Client: The target is a metallo-beta-lactamase domain-containing protein from Phocaeicola vulgatus.

Target sequence: MHAILNTFKSGVGDCVFMRLIKDDATFSIMIDCGKYTPEINLFIKEKLHKHIDLLIVTHIDDDHINGVCEMLIAMPEITIGKIFYNCYQLLSGEGAF

Starting nanobody, numbered sequentially like the target: QVQLVESGGGVVQAGGSLRLSCAASGSIDNILAVAWYRQAPGNVRRLVAAIRTASGSLNYEDSVRGRFTISRDNAENTVSLQMNSLKPEDTAIYYCNVLTLRRYSGTLERSWGQGTQVTVSS

Consultant: Every structure and binding effect discussed here is computed rather than measured.

Client: In the binder, Thr53 of CDR2 grazes target Phe97, and Gly106 of CDR3 grazes target Ile83 and Tyr85. What's the likely effect of T53I/G106L?

Consultant: Likely a gain in binding, so this becomes the reference. Ile53 rests against target Phe97, while Leu106 lies on target Phe84 and forms a backbone hydrogen bond with Ile83. Added nonpolar contact and pairing with the target strand probably outweigh the backbone bonds lost at binder Asn30 and Arg102.

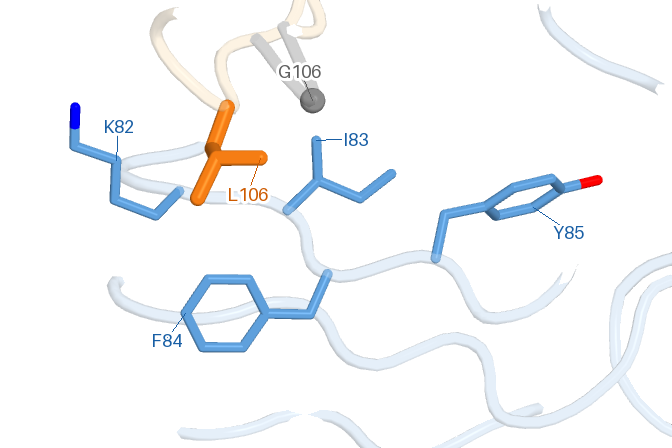
G106L beside target Lys82 to Tyr85, with the old side chain gray, the new one orange and target residues blue. These views use one predicted model apiece and draw its polar contacts as dashes; some don't hold up in repeat predictions, and the text doesn't count them.

Client: Binder Ile53 now meets target Phe97, Arg103 has no lasting partner, and Ser105 has a backbone hydrogen bond to target Lys82. Is I53A/R103G/S105G tolerated without loss of affinity?

Consultant: No, affinity is predicted to fall, and the reference stays. Ala53 and Gly105 lose touch with the target, Gly103 only skims its Tyr85, and binder Leu106 loses its backbone bond. Two glycines may leave CDR3 too flexible to pair with the strand.

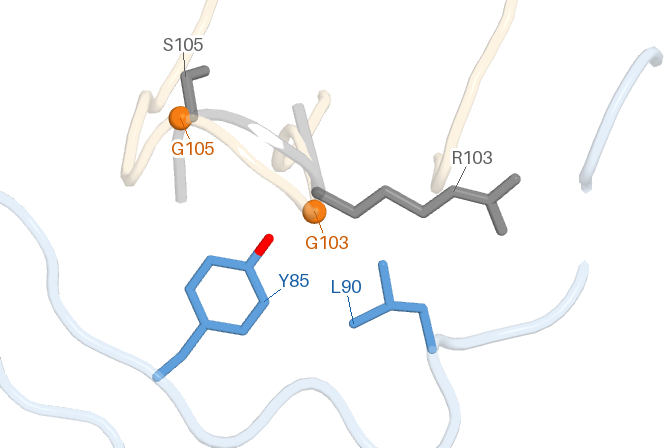
R103G/S105G near target Tyr85 and Leu90, with the old binder overlaid on the new pose.

Client: In CDR3, Leu99 touches target Leu72, Arg103 is still unpartnered, and Arg110 contacts target Pro76 and hydrogen-bonds to the backbone there and at Leu72. After L99I/R103A/R110W, does the binder attach better?

Consultant: Yes, it is predicted to attach better, and all three carry forward. Ile99 reaches both Leu72 and Ile73 on the target helix, while Ala103 brushes target Tyr85. Trp110 keeps the bond to target Leu72 and covers Leu72, Pro76 and Ile78. An indole plausibly suits this greasy patch because it offers a broad face as well as a hydrogen-bond donor.

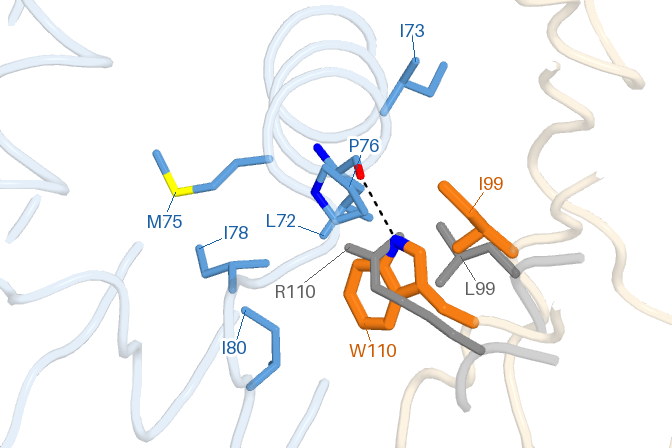
R110W/L99I with target Leu72, Ile73, Pro76 and Ile78.

Client: Binder Leu101 sits against target Ile83, Tyr85 and Leu90, and Leu108 against target Leu72, Ile80 and Ile83. State whether L101M/L108Y is favourable or unfavourable for binding.

Consultant: Strongly unfavourable in the prediction. Met101 trades target Leu90 for Ile65, Tyr108 finds no stable contact, and the binder shifts, losing the salt bridge from its Arg52 to target Asp62. The leucines may fit these hydrophobic sites more closely than the longer replacements.

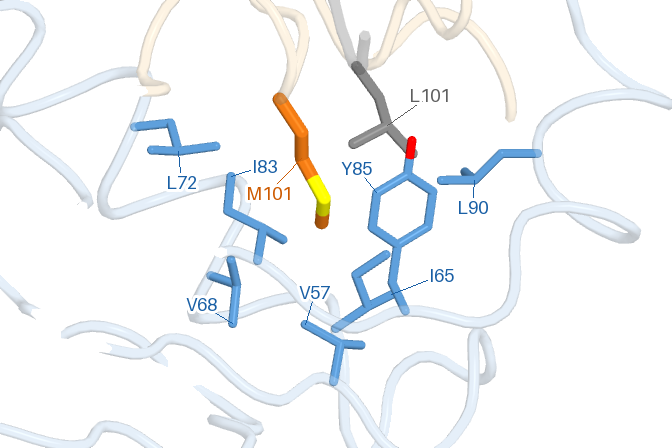
L101M among target Ile65, Ile83, Tyr85 and Leu90.

Client: In CDR1, Ile28 leans on target Gly95 and Asp29 grazes it, while CDR3's Thr107 skims target Gly81 to Ile83. Will I28T/D29Y/T107I let the binder engage more strongly?

Consultant: No, it is expected to engage much less strongly. Thr28 only brushes target Gly95 and Ala96, Tyr29 has no partner, and Ile107 hardly reaches target Ile83. Binder residues 102 and 103 gain backbone bonds, but Ser105 and Trp110 lose theirs, so a disturbed CDR3 may contribute.

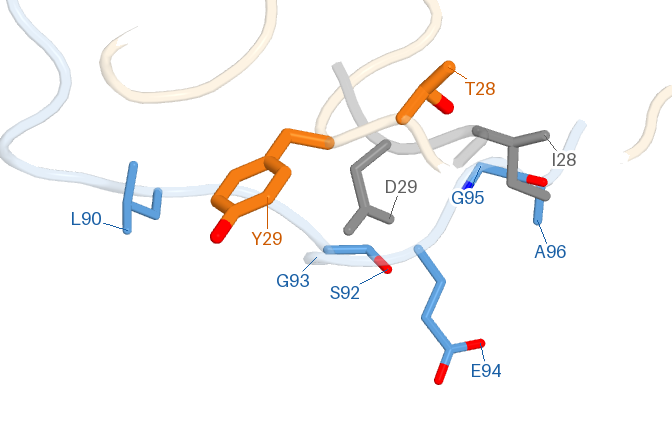
I28T/D29Y near target Glu94, Gly95 and Ala96, with the old binder overlaid on the new pose.

Client: Binder Ile31 contacts target Phe97, Arg52 pairs with target Asp62 and touches Cys69, and Ile99 meets target Leu72 and Ile73. Does I31T/R52K/I99Y reduce affinity?

Consultant: Yes, predicted affinity drops sharply. Lys52 bonds to target Asn66 and Glu70, and Tyr99 adds a hydrogen bond to the backbone of target Leu72. However, the pose moves, and binder residues 24, 31 and 72 all let go of target Phe97. The new polar bonds apparently cannot make up for that.

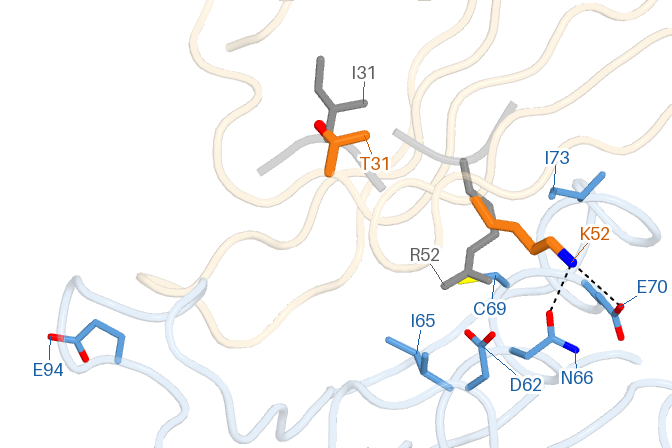
R52K/I31T with target Asp62, Asn66, Cys69 and Glu70.

Client: The reference still has Arg52 bridging to target Asp62 and touching Cys69, while its Thr100 makes no steady contact. What's the likely effect of R52I/T100R?

Consultant: Likely a gain in binding, and this is the new reference. Ile52 nestles against Cys69 and Glu70 on the target helix, and binder Asn59 takes over from Ala33 in touching target Ile73. Close packing may be worth more here than a salt bridge, which must compete with water. Arg100 has no stable partner, though an indirect contribution remains possible.

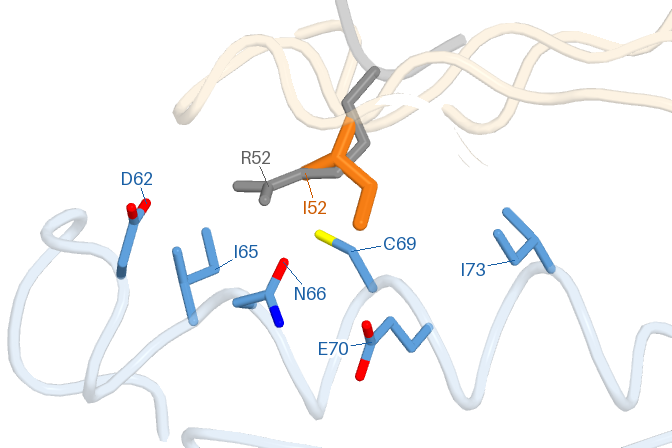
R52I beside target Asp62, Cys69, Glu70 and Ile73.

Client: Binder Leu101 rests on target Ile83 and Tyr85, and Leu108 on target Leu72, Ile80 and Ile83. Is L101Q/L108G tolerated without loss of affinity?

Consultant: No, a large loss is predicted. Gln101 touches target Tyr85 and Leu91 but leaves Ile83, Gly108 contacts nothing steadily, and binder residues 105 and 106 lose their backbone bonds. Removing both leucines probably takes away the hydrophobic support that holds CDR3 against the strand.

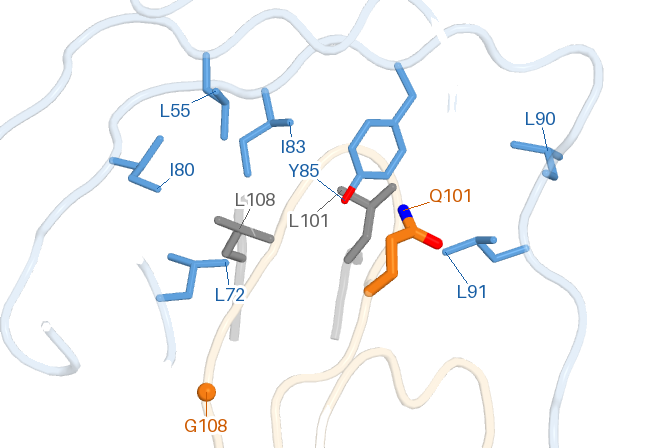
L101Q/L108G with target Leu72, Ile80, Ile83, Tyr85 and Leu91.

Client: Asn59 in CDR2 touches target Ile73, and binder Leu108 lies among target Leu72, Ile80 and Ile83. Does the binder attach better after N59I/L108Y?

Consultant: No, it attaches far less well in the prediction. Ile59 only grazes target Glu70 and Ile73. Tyr108 keeps the leucine's partners and adds a hydrogen bond to the backbone of target Ile78, but binder Trp110 loses both Ile78 and its bond to target Leu72. Tyrosine may crowd its neighbour here, although the two substitutions cannot be separated.

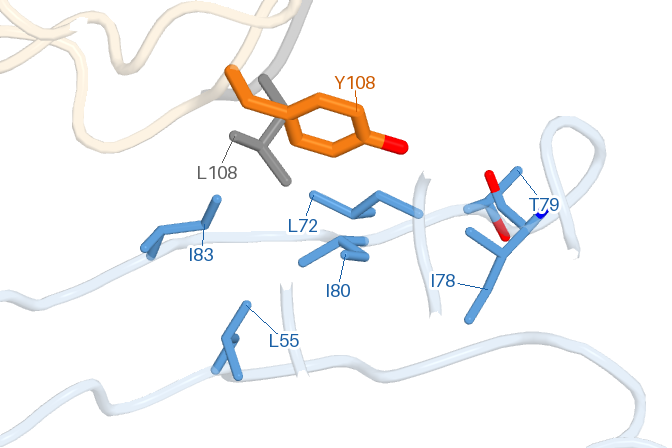
L108Y among target Leu72, Ile78, Ile80 and Ile83.

Client: Binder Ile99 meets target Leu72 and Ile73, Thr107 skims the target strand, and Trp110 spans target Leu72, Pro76 and Ile78. State whether I99Y/T107G/W110Y is favourable or unfavourable.

Consultant: Unfavourable, as modelled. Tyr99 keeps its partners and bonds to the backbone of target Leu72, and Gly107 gains a backbone bond to target Tyr85. Tyr110, however, has no lasting contact, and binder Ser105 loses its bond. Another aromatic ring may not reproduce the fit of tryptophan.

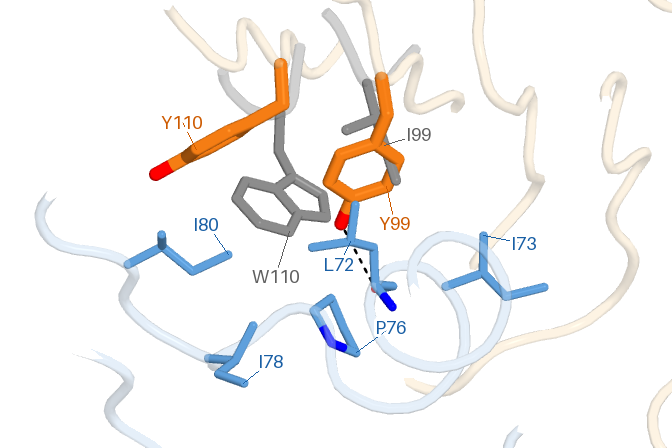
I99Y/W110Y near target Leu72, Ile73, Pro76 and Ile78.

Client: Binder Ser105 bonds through its backbone to target Lys82, and Trp110 covers the patch around target Pro76 while bonding to Leu72. Will S105W/W110L give stronger engagement?

Consultant: No, it should be much weaker by prediction. Trp105 keeps the backbone bond and adds nothing, while Leu110 retains only target Pro76. Leucine is smaller than tryptophan and has no side-chain donor, which likely explains much of the loss.

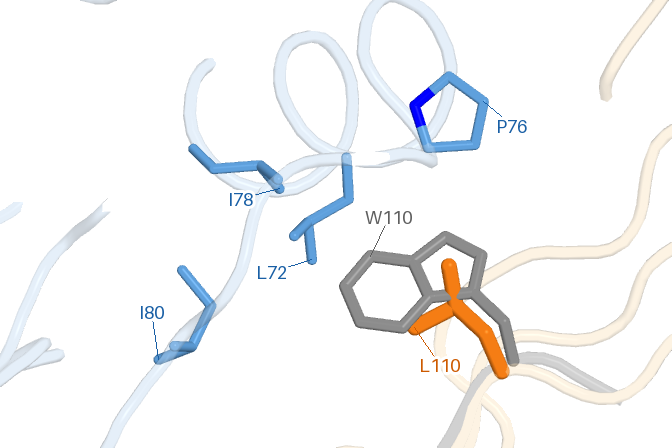
W110L beside target Leu72, Pro76 and Ile78.

Client: In CDR1, Ile28 now brushes target Ala96 and Phe97, and Val34 sits against that same Phe97. Does I28L/V34I reduce affinity?

Consultant: No, predicted affinity seems steady, and the reference is kept. Leu28 rests on target Gly95 and Ala96, and Ile34 still meets target Phe97. These conservative substitutions seem to preserve the nonpolar surroundings of the target's tail.

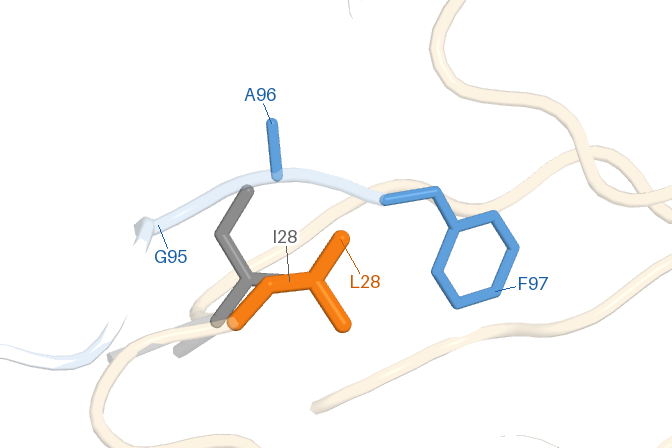
I28L next to target Gly95, Ala96 and Phe97.

Client: Binder Leu108 contacts target Leu72, Ile80 and Ile83, and nearby Trp110 contacts target Leu72, Pro76 and Ile78. What's the likely effect of L108K/W110L?

Consultant: Likely a large loss in binding. Lys108 leaves its site to bond with the backbone of target Pro76, which Leu110 scarcely reaches. The pose shifts, and binder residues 105 and 106 lose their bonds to the strand. A charged side chain and a smaller one are probably poor cover for this hydrophobic surface.

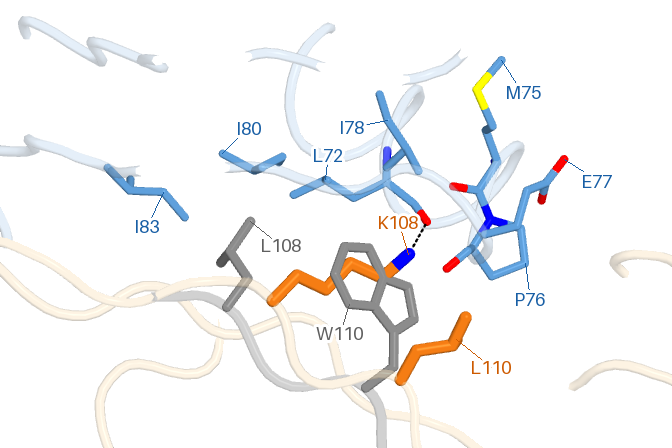
L108K/W110L with target Leu72, Pro76, Ile80 and Ile83.

Client: Leu32 in CDR1 lightly touches target Cys69 and Leu72, and Ser55 in CDR2 lightly touches target Asp62 and Asn66. Is L32Q/S55D tolerated without loss of affinity?

Consultant: No, computed affinity falls steeply. Gln32 grazes target Cys69 and Leu90, putting a polar group in largely nonpolar surroundings, and Asp55 lands near target Asp62. Repulsion between the two acids is a plausible cause, though the glutamine may share responsibility.

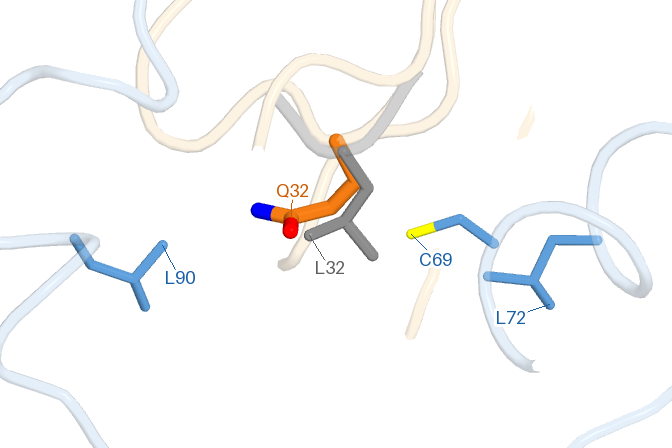
L32Q near target Cys69, Leu72 and Leu90.

Client: Binder Asn30 touches target Leu90, Ile31 rests on target Ala96 with a backbone bond to Gly95, and Val34 meets target Phe97. Does the binder attach better after N30R/I31L/V34T?

Consultant: No, it is predicted to attach about as before, so the reference stands. Arg30 keeps target Leu90 and bonds to the backbone of Gln89 and Ser92. Leu31 gives up its backbone bond and joins Thr34 against target Phe97. Gains and losses along this loop may simply cancel.

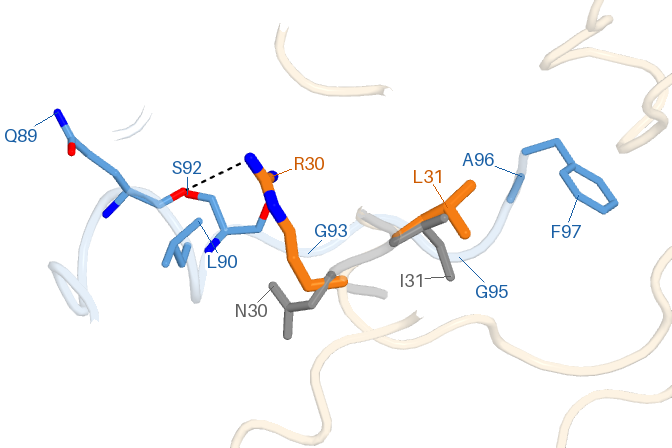
N30R/I31L with target Gln89, Leu90, Ser92 and Phe97.

Client: Binder Leu106 pairs with the backbone of target Ile83 and lies on Phe84, while Thr107 skims target Gly81 to Ile83. State whether L106W/T107Y is favourable or unfavourable.

Consultant: It is predicted to be unfavourable. Trp106 keeps the leucine's contacts, and both new rings press on target Lys82, but binder Ser105 loses its bond to that lysine. The extra bulk may disturb the strand pairing.

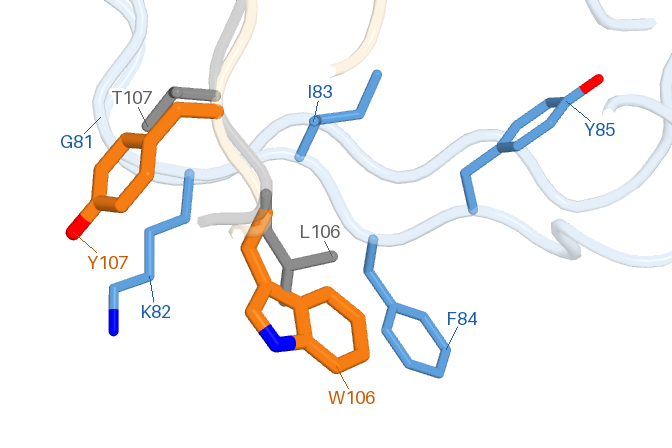
L106W/T107Y along target Gly81 to Tyr85.

Client: Which design comes out best overall?

Consultant: The reference from the R52I/T100R step, which carries R52I/T53I/L99I/T100R/R103A/G106L/R110W. It is predicted to bind far better than the starting nanobody, and its modelled interface is confident.

Final sequence: QVQLVESGGGVVQAGGSLRLSCAASGSIDNILAVAWYRQAPGNVRRLVAAIIIASGSLNYEDSVRGRFTISRDNAENTVSLQMNSLKPEDTAIYYCNVIRLRAYSLTLEWSWGQGTQVTVSS

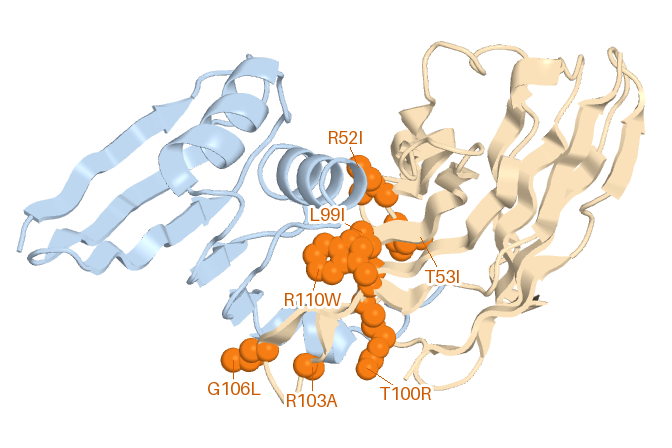
The final complex, with the target pale blue, the binder pale orange and side chains that differ from the start as orange spheres.

Client: What does this target want from a binder?

Consultant: The predictions favour hydrophobic side chains of well-matched size, with CDR3 laid along the target strand. They favour leucine at binder 101 and 108, flanking target Ile83, and tryptophan at 110 over target Leu72, Pro76 and Ile78. Binder Ser105 and Leu106 supply backbone bonds to target Lys82 and Ile83.

On the target helix, they favour isoleucine at binder 52 and 99, with framework Tyr37 and Leu47 against target Ile73. Target Phe97 is held by binder Ala24, Val34, Val79 and Val98, and modest CDR1 changes around it can be tolerated.

Most substitutions come in groups, so individual effects remain inferences. Even so, the predictions argue against replacing binder Leu108 or Trp110, adding glycines or bulky rings along the paired stretch of CDR3, placing an acid near target Asp62, and trading hydrophobic contact for extra polar bonds.